The target is a DUF3244 domain-containing protein from Bacteroidales.

Target sequence: MMCFQIYAESKPSSNKNEGQQQLIRIFTSNSNRPRCPGRHLTCMYAGDHVTIDLPESISFAEIDIKDNETSVVTGVITYSDPTMYFESLSGSYDIFVITHSLDGTEQQYTATLNF

Starting nanobody, numbered sequentially along the chain: EVQLVESGGGLVQPGGSLRLSCVGSGRNYEYYAKGWYRQAPGQEPEFLARIYYNGRTEYADSVKGRFTISRDLAKSTVYLQMDYLKPEDTAVYYCNADLRFSDDDAWGQGTQVTVSS

Modelled complex:
């Protein structure tokens, strides 16, 4: 089957203690849509941590959680240690993730998280 | 934060060699890209070499073939081997560590290299 253009829309979690969100890839080219499914990451989160389902091809990922334009938490995770902990957050934040593949490729993702 | 300490600078004759060392420490140090820069008086800083977490290296054209960046992961140390040194290589050499989302790059205090007869 040929690849179809698929919009990965995540439903907000209704779990008051936990959330789940799809991270949307940011492209630097003039493409505003992904061309193939399966390149998204899932972020599971609660007030004091985020966990990202990294593929084995990723050597490490950087995370930046922002309140508006201001970074409030930054850190690094790996495939084998994919959870970043922090002081509890509440409210709406933007998360930015850069994955660093074993081959040196970088990809950037973003989502809004509601703690 | 990441901390870096350079050593190995000194006086050397033209055509000679030196090896600079940069010992690093701090949270997430291993994930930072490490690099070397130099600055001569009155000049802008010049990028020389970088080694990434995955071991890949980059070199400025001005030093490619003469300078080699390497590392010893067990010692948290990055090296700059400098061969065929010329008087125009005279400068303060700085070790740098960089991560895309870090607030600031980490820099060492610098080590003087002087190439003179």
């Amino acid at each position: 089957m040929m690849c179809f253009q698929i919009y990965a829309e995540s439903k907000p979690s209704s779990n008051k203690n936990e959330g789940q969100q799809q991270l949307i890839r940011i492209f630097t080219s003039n493409s505003n849509r992904p061309r193939c499914p399966g390149r998204h990451l899932t972020c599971m989160y609660a007030g004091d941590h985020v966990t990202i389902d990294l593929p084995e091809s990723i050597s490490f990922a950087e995370i930046d959680i922002k309140d508006n334009e201001t970074s409030v938490v930054t850190g690094v995770i790996t495939y084998s240690d994919p959870t970043m902990y922090f002081e509890s957050l509440s409210g709406s934040y933007d998360i930015f993730v850069i994955t660093h593949s074993l081959d040196g490729t970088e990809q950037q993702y973003t989502a809004t998280l509601n703690f | 934060e990441v901390q870096l300490v350079e050593s190995g600078g000194g006086l050397v004759q033209p055509g000679g060699s030196l090896r600079l060392s940069c010992v690093g420490s701090g949270r997430n140090y291993e994930y930072y890209a490490k690099g070397w820069y130099r600055q001569a008086p009155g000049q802008e800083p010049e990028f020389l070499a970088r080694i990434y977490y995955n071991g890949r290296t980059e070199y400025a054209d001005s030093v490619k073939g003469r300078f080699t960046i390497s590392r010893d992961l067990a010692k948290s140390t990055v090296y700059l081997q400098m061969d065929y040194l010329k008087p125009e290589d005279t400068a303060v050499y700085y070790c740098n560590a960089d991560l895309r989302f870090s607030d600031d790059d980490a820099w060492g205090q610098g080590t003087q290299v002087t190439v003179s007869s």

All structures and binding effects described here are computed predictions rather than measurements.

## Mutant 1: Y31R and L99V

Combining Y31R in CDR1 with L99V in CDR3 is predicted to diminish binding greatly. In the starting design, our first template, Y31 rests against the target's F60, V76 and T78, while L99 touches its F60 and E62. The mutant has no reliable bound structure. A charged arginine may suit that largely nonpolar patch poorly, and valine has less reach than leucine, but either could be responsible.

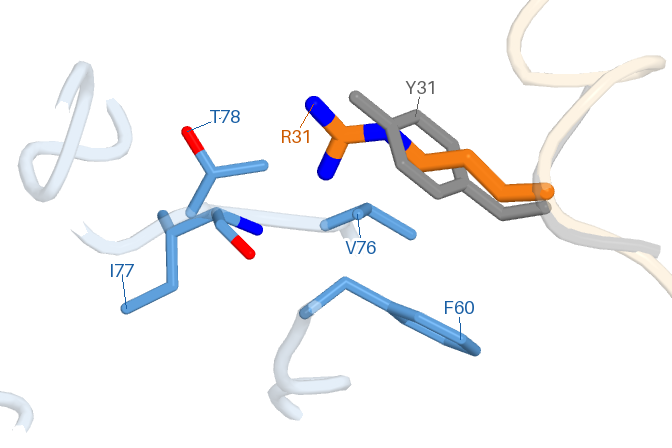
Y31R overlaid on the template's pose near target F60, V76 and T78, with the old side chain gray, the new one orange and target residues blue. Throughout, dashed lines are the polar contacts of just the one model drawn; the text follows the consensus of the predictions, so the two can differ.

## Mutant 2: D98G and D104N

With D98G and D104N, both in CDR3, the nanobody is predicted to bind better. Neither position touches the target consistently before or after, so contacts don't explain the gain. Removing two negative charges may help near a target surface carrying the acidic E62, D64 and E106. This mutant becomes the template.

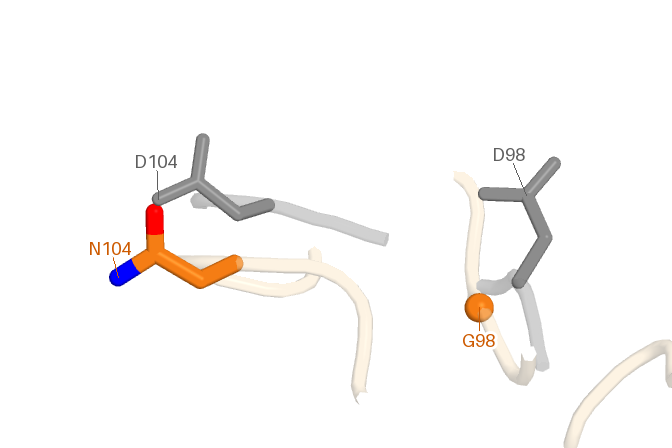
D98G and D104N, with no target residue close enough to draw.

## Mutant 3: R100W

R100W, in CDR3, is predicted to bind worse. The template's arginine forms a salt bridge with target E106, lies against I98 and hydrogen-bonds through its backbone to E62. Tryptophan keeps the last two interactions but has no charge to offer E106. Losing the salt bridge with nothing in exchange probably explains the drop, and R100 stays.

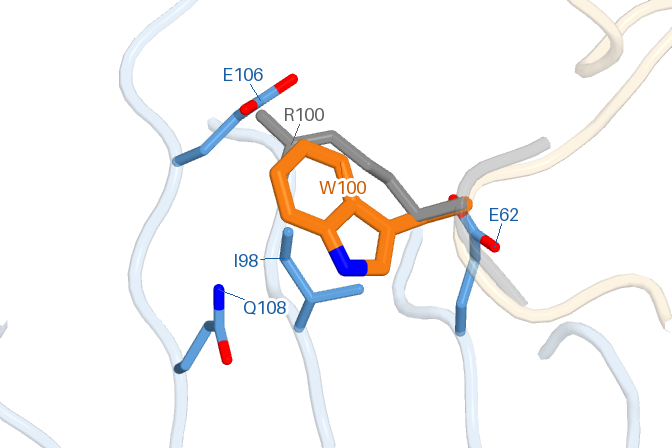
R100W beside target E62, I98 and E106.

## Mutant 4: N28F and Y31M

The CDR1 pair N28F and Y31M is predicted to bind far worse. Both original residues touch target V76, and Y31 also covers F60 and T78. The new side chains are hydrophobic, yet the mutant cannot be placed on the target with confidence. Shape may matter here as much as greasiness, though the two effects can't be separated.

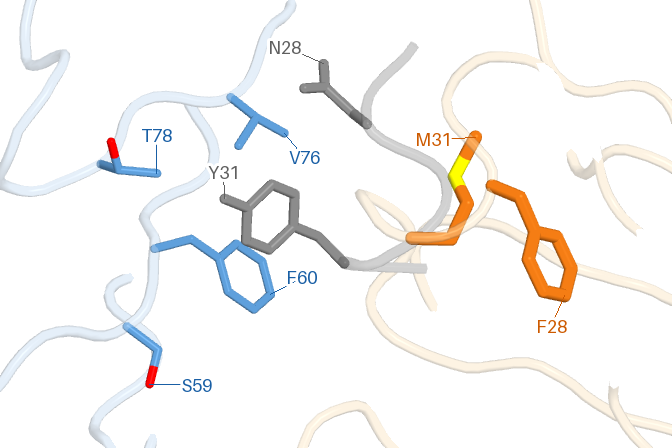
N28F and Y31M overlaid on the template's pose near target F60, V76 and T78.

## Mutant 5: N28L and F101L

Placing leucines in CDR1 and CDR3, through N28L and F101L, is predicted to boost binding. L28 extends the asparagine's contact with target V76 to I77 and T78. L101 keeps the phenylalanine's contacts with target F96 and I98, gives up those with E62, I63 and D64, and moves its backbone hydrogen bond from E62 to K66.

Neighbors benefit too: the binder's R27 gains hydrogen bonds to the backbone of target V76 and D81, and its S102 gains one to T74. Both loops seem to settle differently, so neither substitution gets sole credit. Both enter the template.

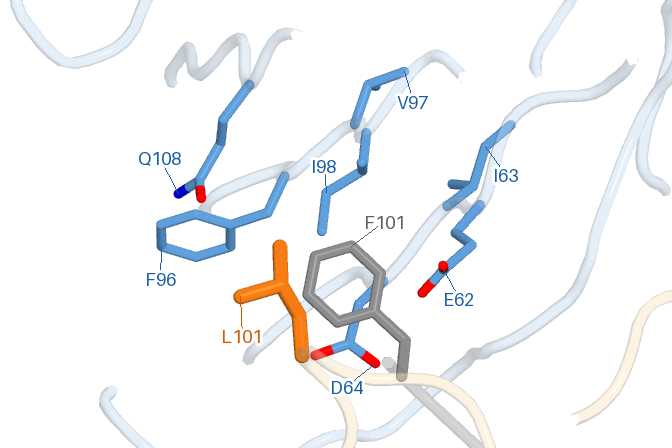
F101L among target E62, D64, F96 and I98.

## Mutant 6: L28M and R100S

Predicted binding is about the same after L28M and R100S. M28 still touches target V76 and T78, trading I77 for D81. S100 loses the arginine's contacts with target E106 and I98, but keeps the backbone bond to E62 and adds a side-chain hydrogen bond to it. That may be the compensation tryptophan lacked. Elsewhere, hydrogen bonds from the binder's R27, L101 and D103 are lost. The template is unchanged.

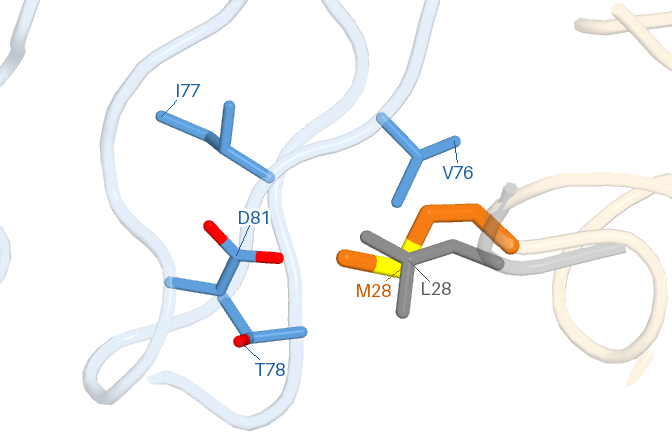
L28M near target V76, I77, T78 and D81.

## Mutant 7: Y31M

On its own, Y31M is predicted to diminish binding sharply. The tyrosine's contacts with target F60, V76 and T78 give way to an uncertain pose. This substitution could therefore have been enough to sink mutant 4. A flexible methionine apparently cannot replace a broad, rigid ring on this patch.

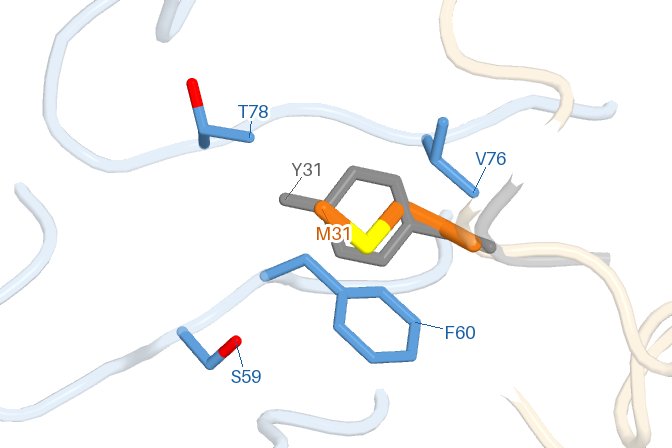
Y31M facing target F60, V76 and T78.

## Mutant 8: Y31N

Y31N is predicted to bind much worse, again without a dependable bound structure. Asparagine can hydrogen-bond, as tyrosine's hydroxyl can, but it is short and offers little nonpolar surface to target F60, V76 and T78. Together with methionine, it points to the ring as the useful part. The template keeps Y31.

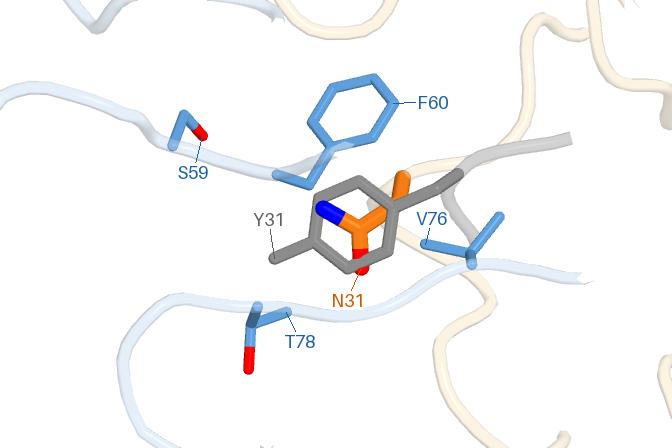
Y31N beside target F60, V76 and T78.

## Mutant 9: R100S and L101F

R100S together with L101F leaves predicted binding essentially level. Serine again swaps the contacts with target E106 and I98 for a hydrogen bond to E62. The restored F101 touches target D64 and V97 as well as F96 and I98, but lacks the backbone bond to K66. The binder's S102 and D103 also lose hydrogen bonds, to target T74 and S71 respectively. Extra packing may offset the lost polar contacts, and the template stays.

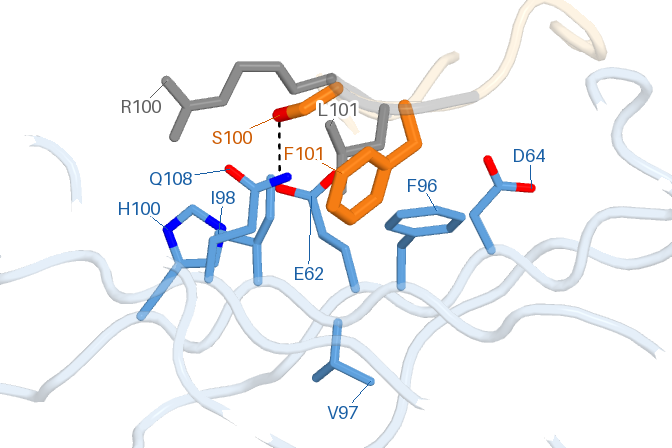
R100S and L101F near target E62, D64, F96 and I98.

## Mutant 10: L28G and Y31F

L28G and Y31F together are predicted to boost binding. Glycine gives up the leucine's contacts with target I77 and T78 and only grazes V76. F31 covers target F60, V76 and T78 just as tyrosine did, so the hydroxyl appears dispensable.

The contacts don't show why the pair improves on the template. Phenylalanine may suit the nonpolar patch better, or glycine may let CDR1 relax. Both substitutions are carried forward.

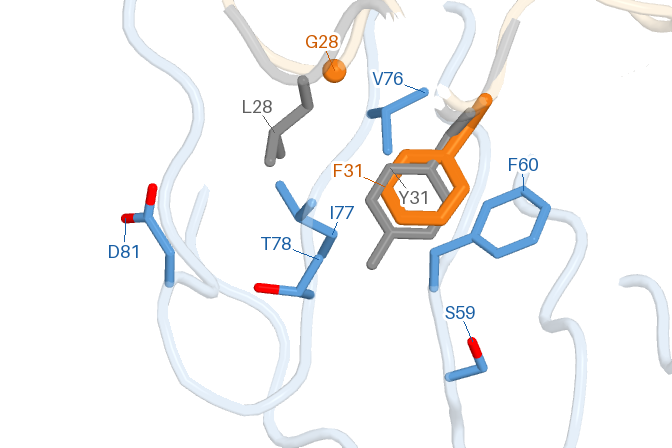
L28G and Y31F by target F60, V76, I77 and T78.

## Mutant 11: Y32T and R100P

The mutant carrying Y32T in CDR1 and R100P in CDR3 is predicted to bind far worse. In the template, Y32 leans on target V76 and R100 engages E62, I98 and E106. No trustworthy pose remains. Proline lacks a backbone NH and restricts the loop, which could disrupt the backbone bond to E62 that arginine, tryptophan and serine all make. Losing the ring at 32 may also contribute.

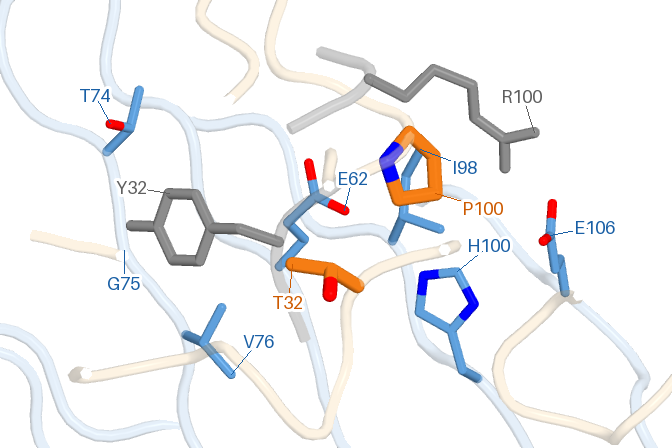
Y32T and R100P near target E62, V76, I98 and E106.

## Mutant 12: L99R and R100N

A large loss of binding is predicted for L99R with R100N. The template's L99 now nestles against target E62, T74, G75 and V76, and the mutant's placement is unresolved. Arginine might seem a good partner for E62, but it would put a long, charged side chain where leucine fits closely. Asparagine also removes the charge that pairs with target E106, so the blame can't be assigned.

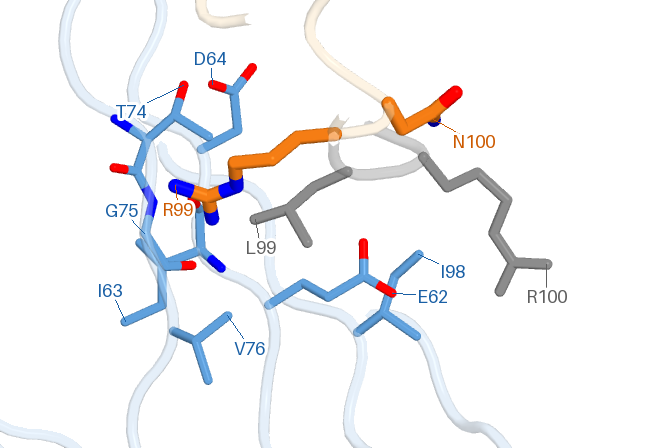
L99R and R100N overlaid on the template's pose near target E62, T74, V76 and I98.

## Mutant 13: Y53G and S102A

Trimming side chains with Y53G in CDR2 and S102A in CDR3 is predicted to diminish binding. Glycine loses the tyrosine's contact with target F60. Alanine still touches target T74 but, without a hydroxyl, drops serine's hydrogen bonds to D64, S71 and T74. Nearby, the binder's L101 gains contact with target D64 while L99 loses T74. Either the missing ring or the missing hydroxyl could account for the decline, and neither substitution is kept.

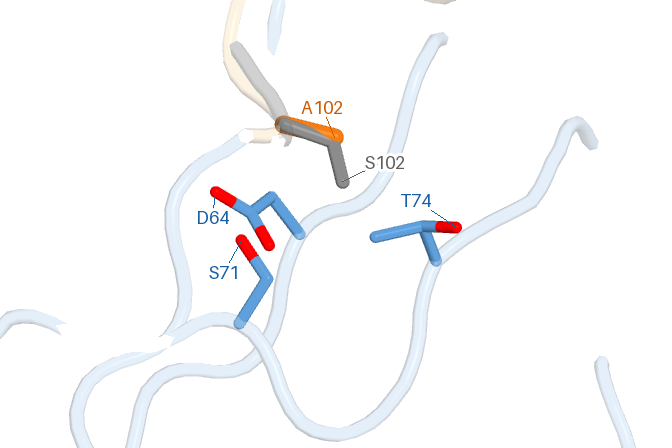
S102A beside target D64, S71 and T74.

## Mutant 14: G28N

G28N, which restores the starting residue, is predicted to bind better. Where glycine hardly reached target V76, asparagine sits against it and hydrogen-bonds to its backbone, while the binder's R27 gives up its own bond there. V76 lies in a strand, and an amide side chain is a natural partner for exposed backbone groups. Made alone, this substitution earns the credit and joins the template.

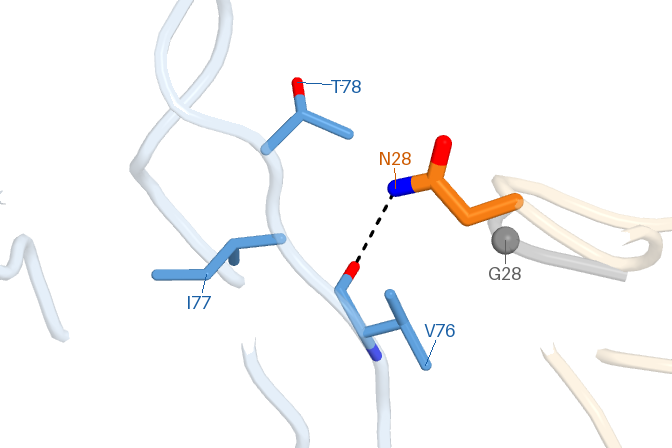
G28N next to target V76, I77 and T78.

## Mutant 15: F31L and L99R

Pairing F31L with L99R is predicted to diminish binding severely. The template's F31 and L99 flank target V76, with F31 also reaching F60 and T78 and L99 reaching E62, T74 and G75. The mutant yields no convincing complex. That fits a need for a ring at 31, but L99R also appeared in mutant 12 and could be sufficient itself.

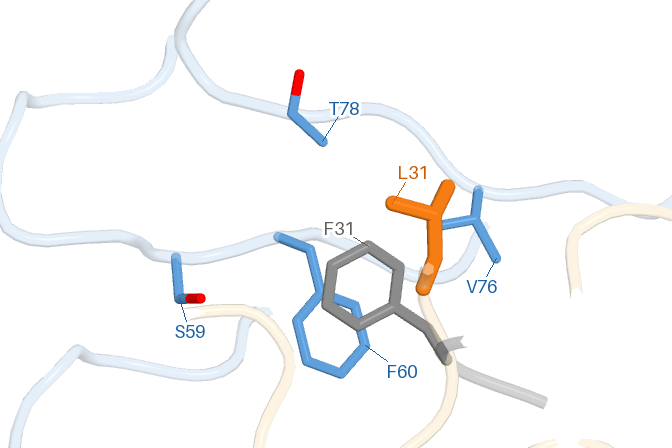
F31L facing target F60, V76 and T78.

## Mutant 16: R27F and L99P

With R27F in CDR1 and L99P in CDR3, the nanobody is predicted to bind much worse, and its position on the target is uncertain. The template's R27 makes a salt bridge with target D81 and hydrogen-bonds to the backbone of D81 and T83, which a phenylalanine side chain cannot do. Proline may both bend CDR3 and forfeit leucine's fit against target E62 and T74 through V76.

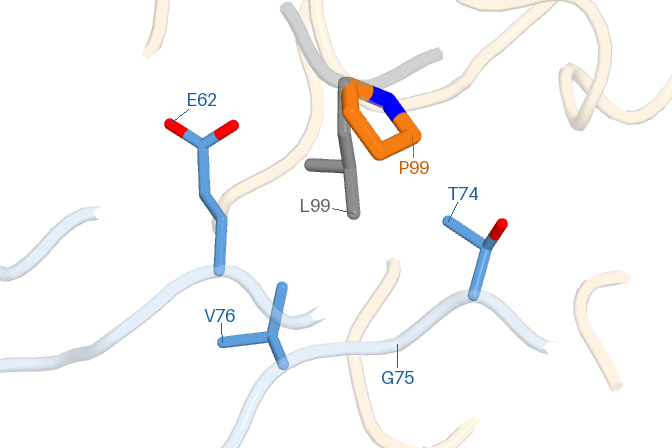
L99P overlaid on the template's pose near target E62, T74, G75 and V76.

## Mutant 17: S102Y and N104L

The CDR3 substitutions S102Y and N104L are predicted to bind far worse. Y102 touches target T74 but loses serine's hydrogen bonds to D64, S71 and T74. L104 loses the asparagine's faint contacts with target S71, V72 and T74.

The whole pose shifts, perhaps because tyrosine is too large for serine's niche. The binder's Y53, R100 and L101 pick up contacts, but its R27 loses hold of target D81 and T83. The template stays.

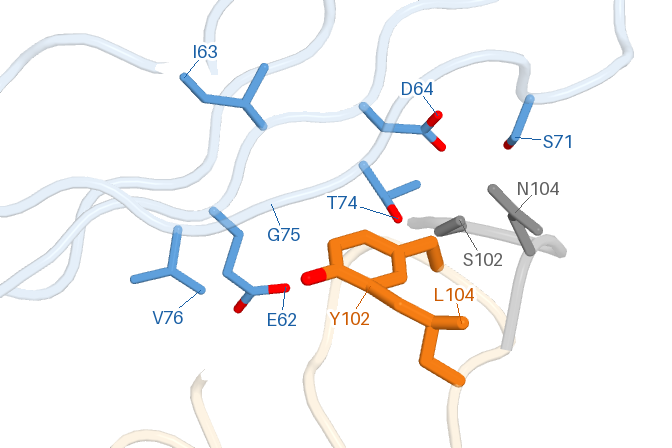
S102Y and N104L near target D64, S71 and T74.

## What this target wants

The best design overall is mutant 14, which is predicted to bind far better than the start and has a confidently modelled interface. It carries Y31F, D98G, F101L and D104N, with position 28 back at asparagine.

Final sequence: EVQLVESGGGLVQPGGSLRLSCVGSGRNYEFYAKGWYRQAPGQEPEFLARIYYNGRTEYADSVKGRFTISRDLAKSTVYLQMDYLKPEDTAVYYCNAGLRLSDNDAWGQGTQVTVSS

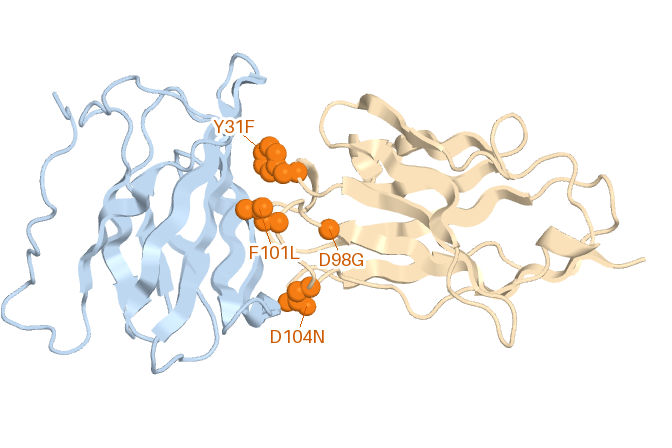
The final complex, with the target pale blue, the binder pale orange and side chains that differ from the start as orange spheres.

The predictions favor an aromatic ring at binder position 31, over the target's F60, V76 and T78. Phenylalanine and tyrosine both serve, whereas methionine or asparagine alone is very costly. Around it, N28 hydrogen-bonds to the backbone of target V76, R27 pairs with D81, and the rings of Y32 and Y53 touch V76 and F60.

In CDR3, they favor keeping L99 against target T74 through V76, though its replacements all came with other substitutions. Position 100 seems to need its backbone bond to target E62 plus a polar partner, either arginine to E106 or serine to E62. Position 101 suits a hydrophobic side chain against target F96 and I98. A small hydroxyl at 102 links target D64, S71 and T74, and the binder's D103 also bonds to S71.

The predictions also favor removing the negative charges at binder positions 98 and 104, tested only as a pair. They argue against nonaromatic residues at 31 and tryptophan at 100 and, less directly, against arginine at 99, proline at 99 or 100, and a bulky residue at 102.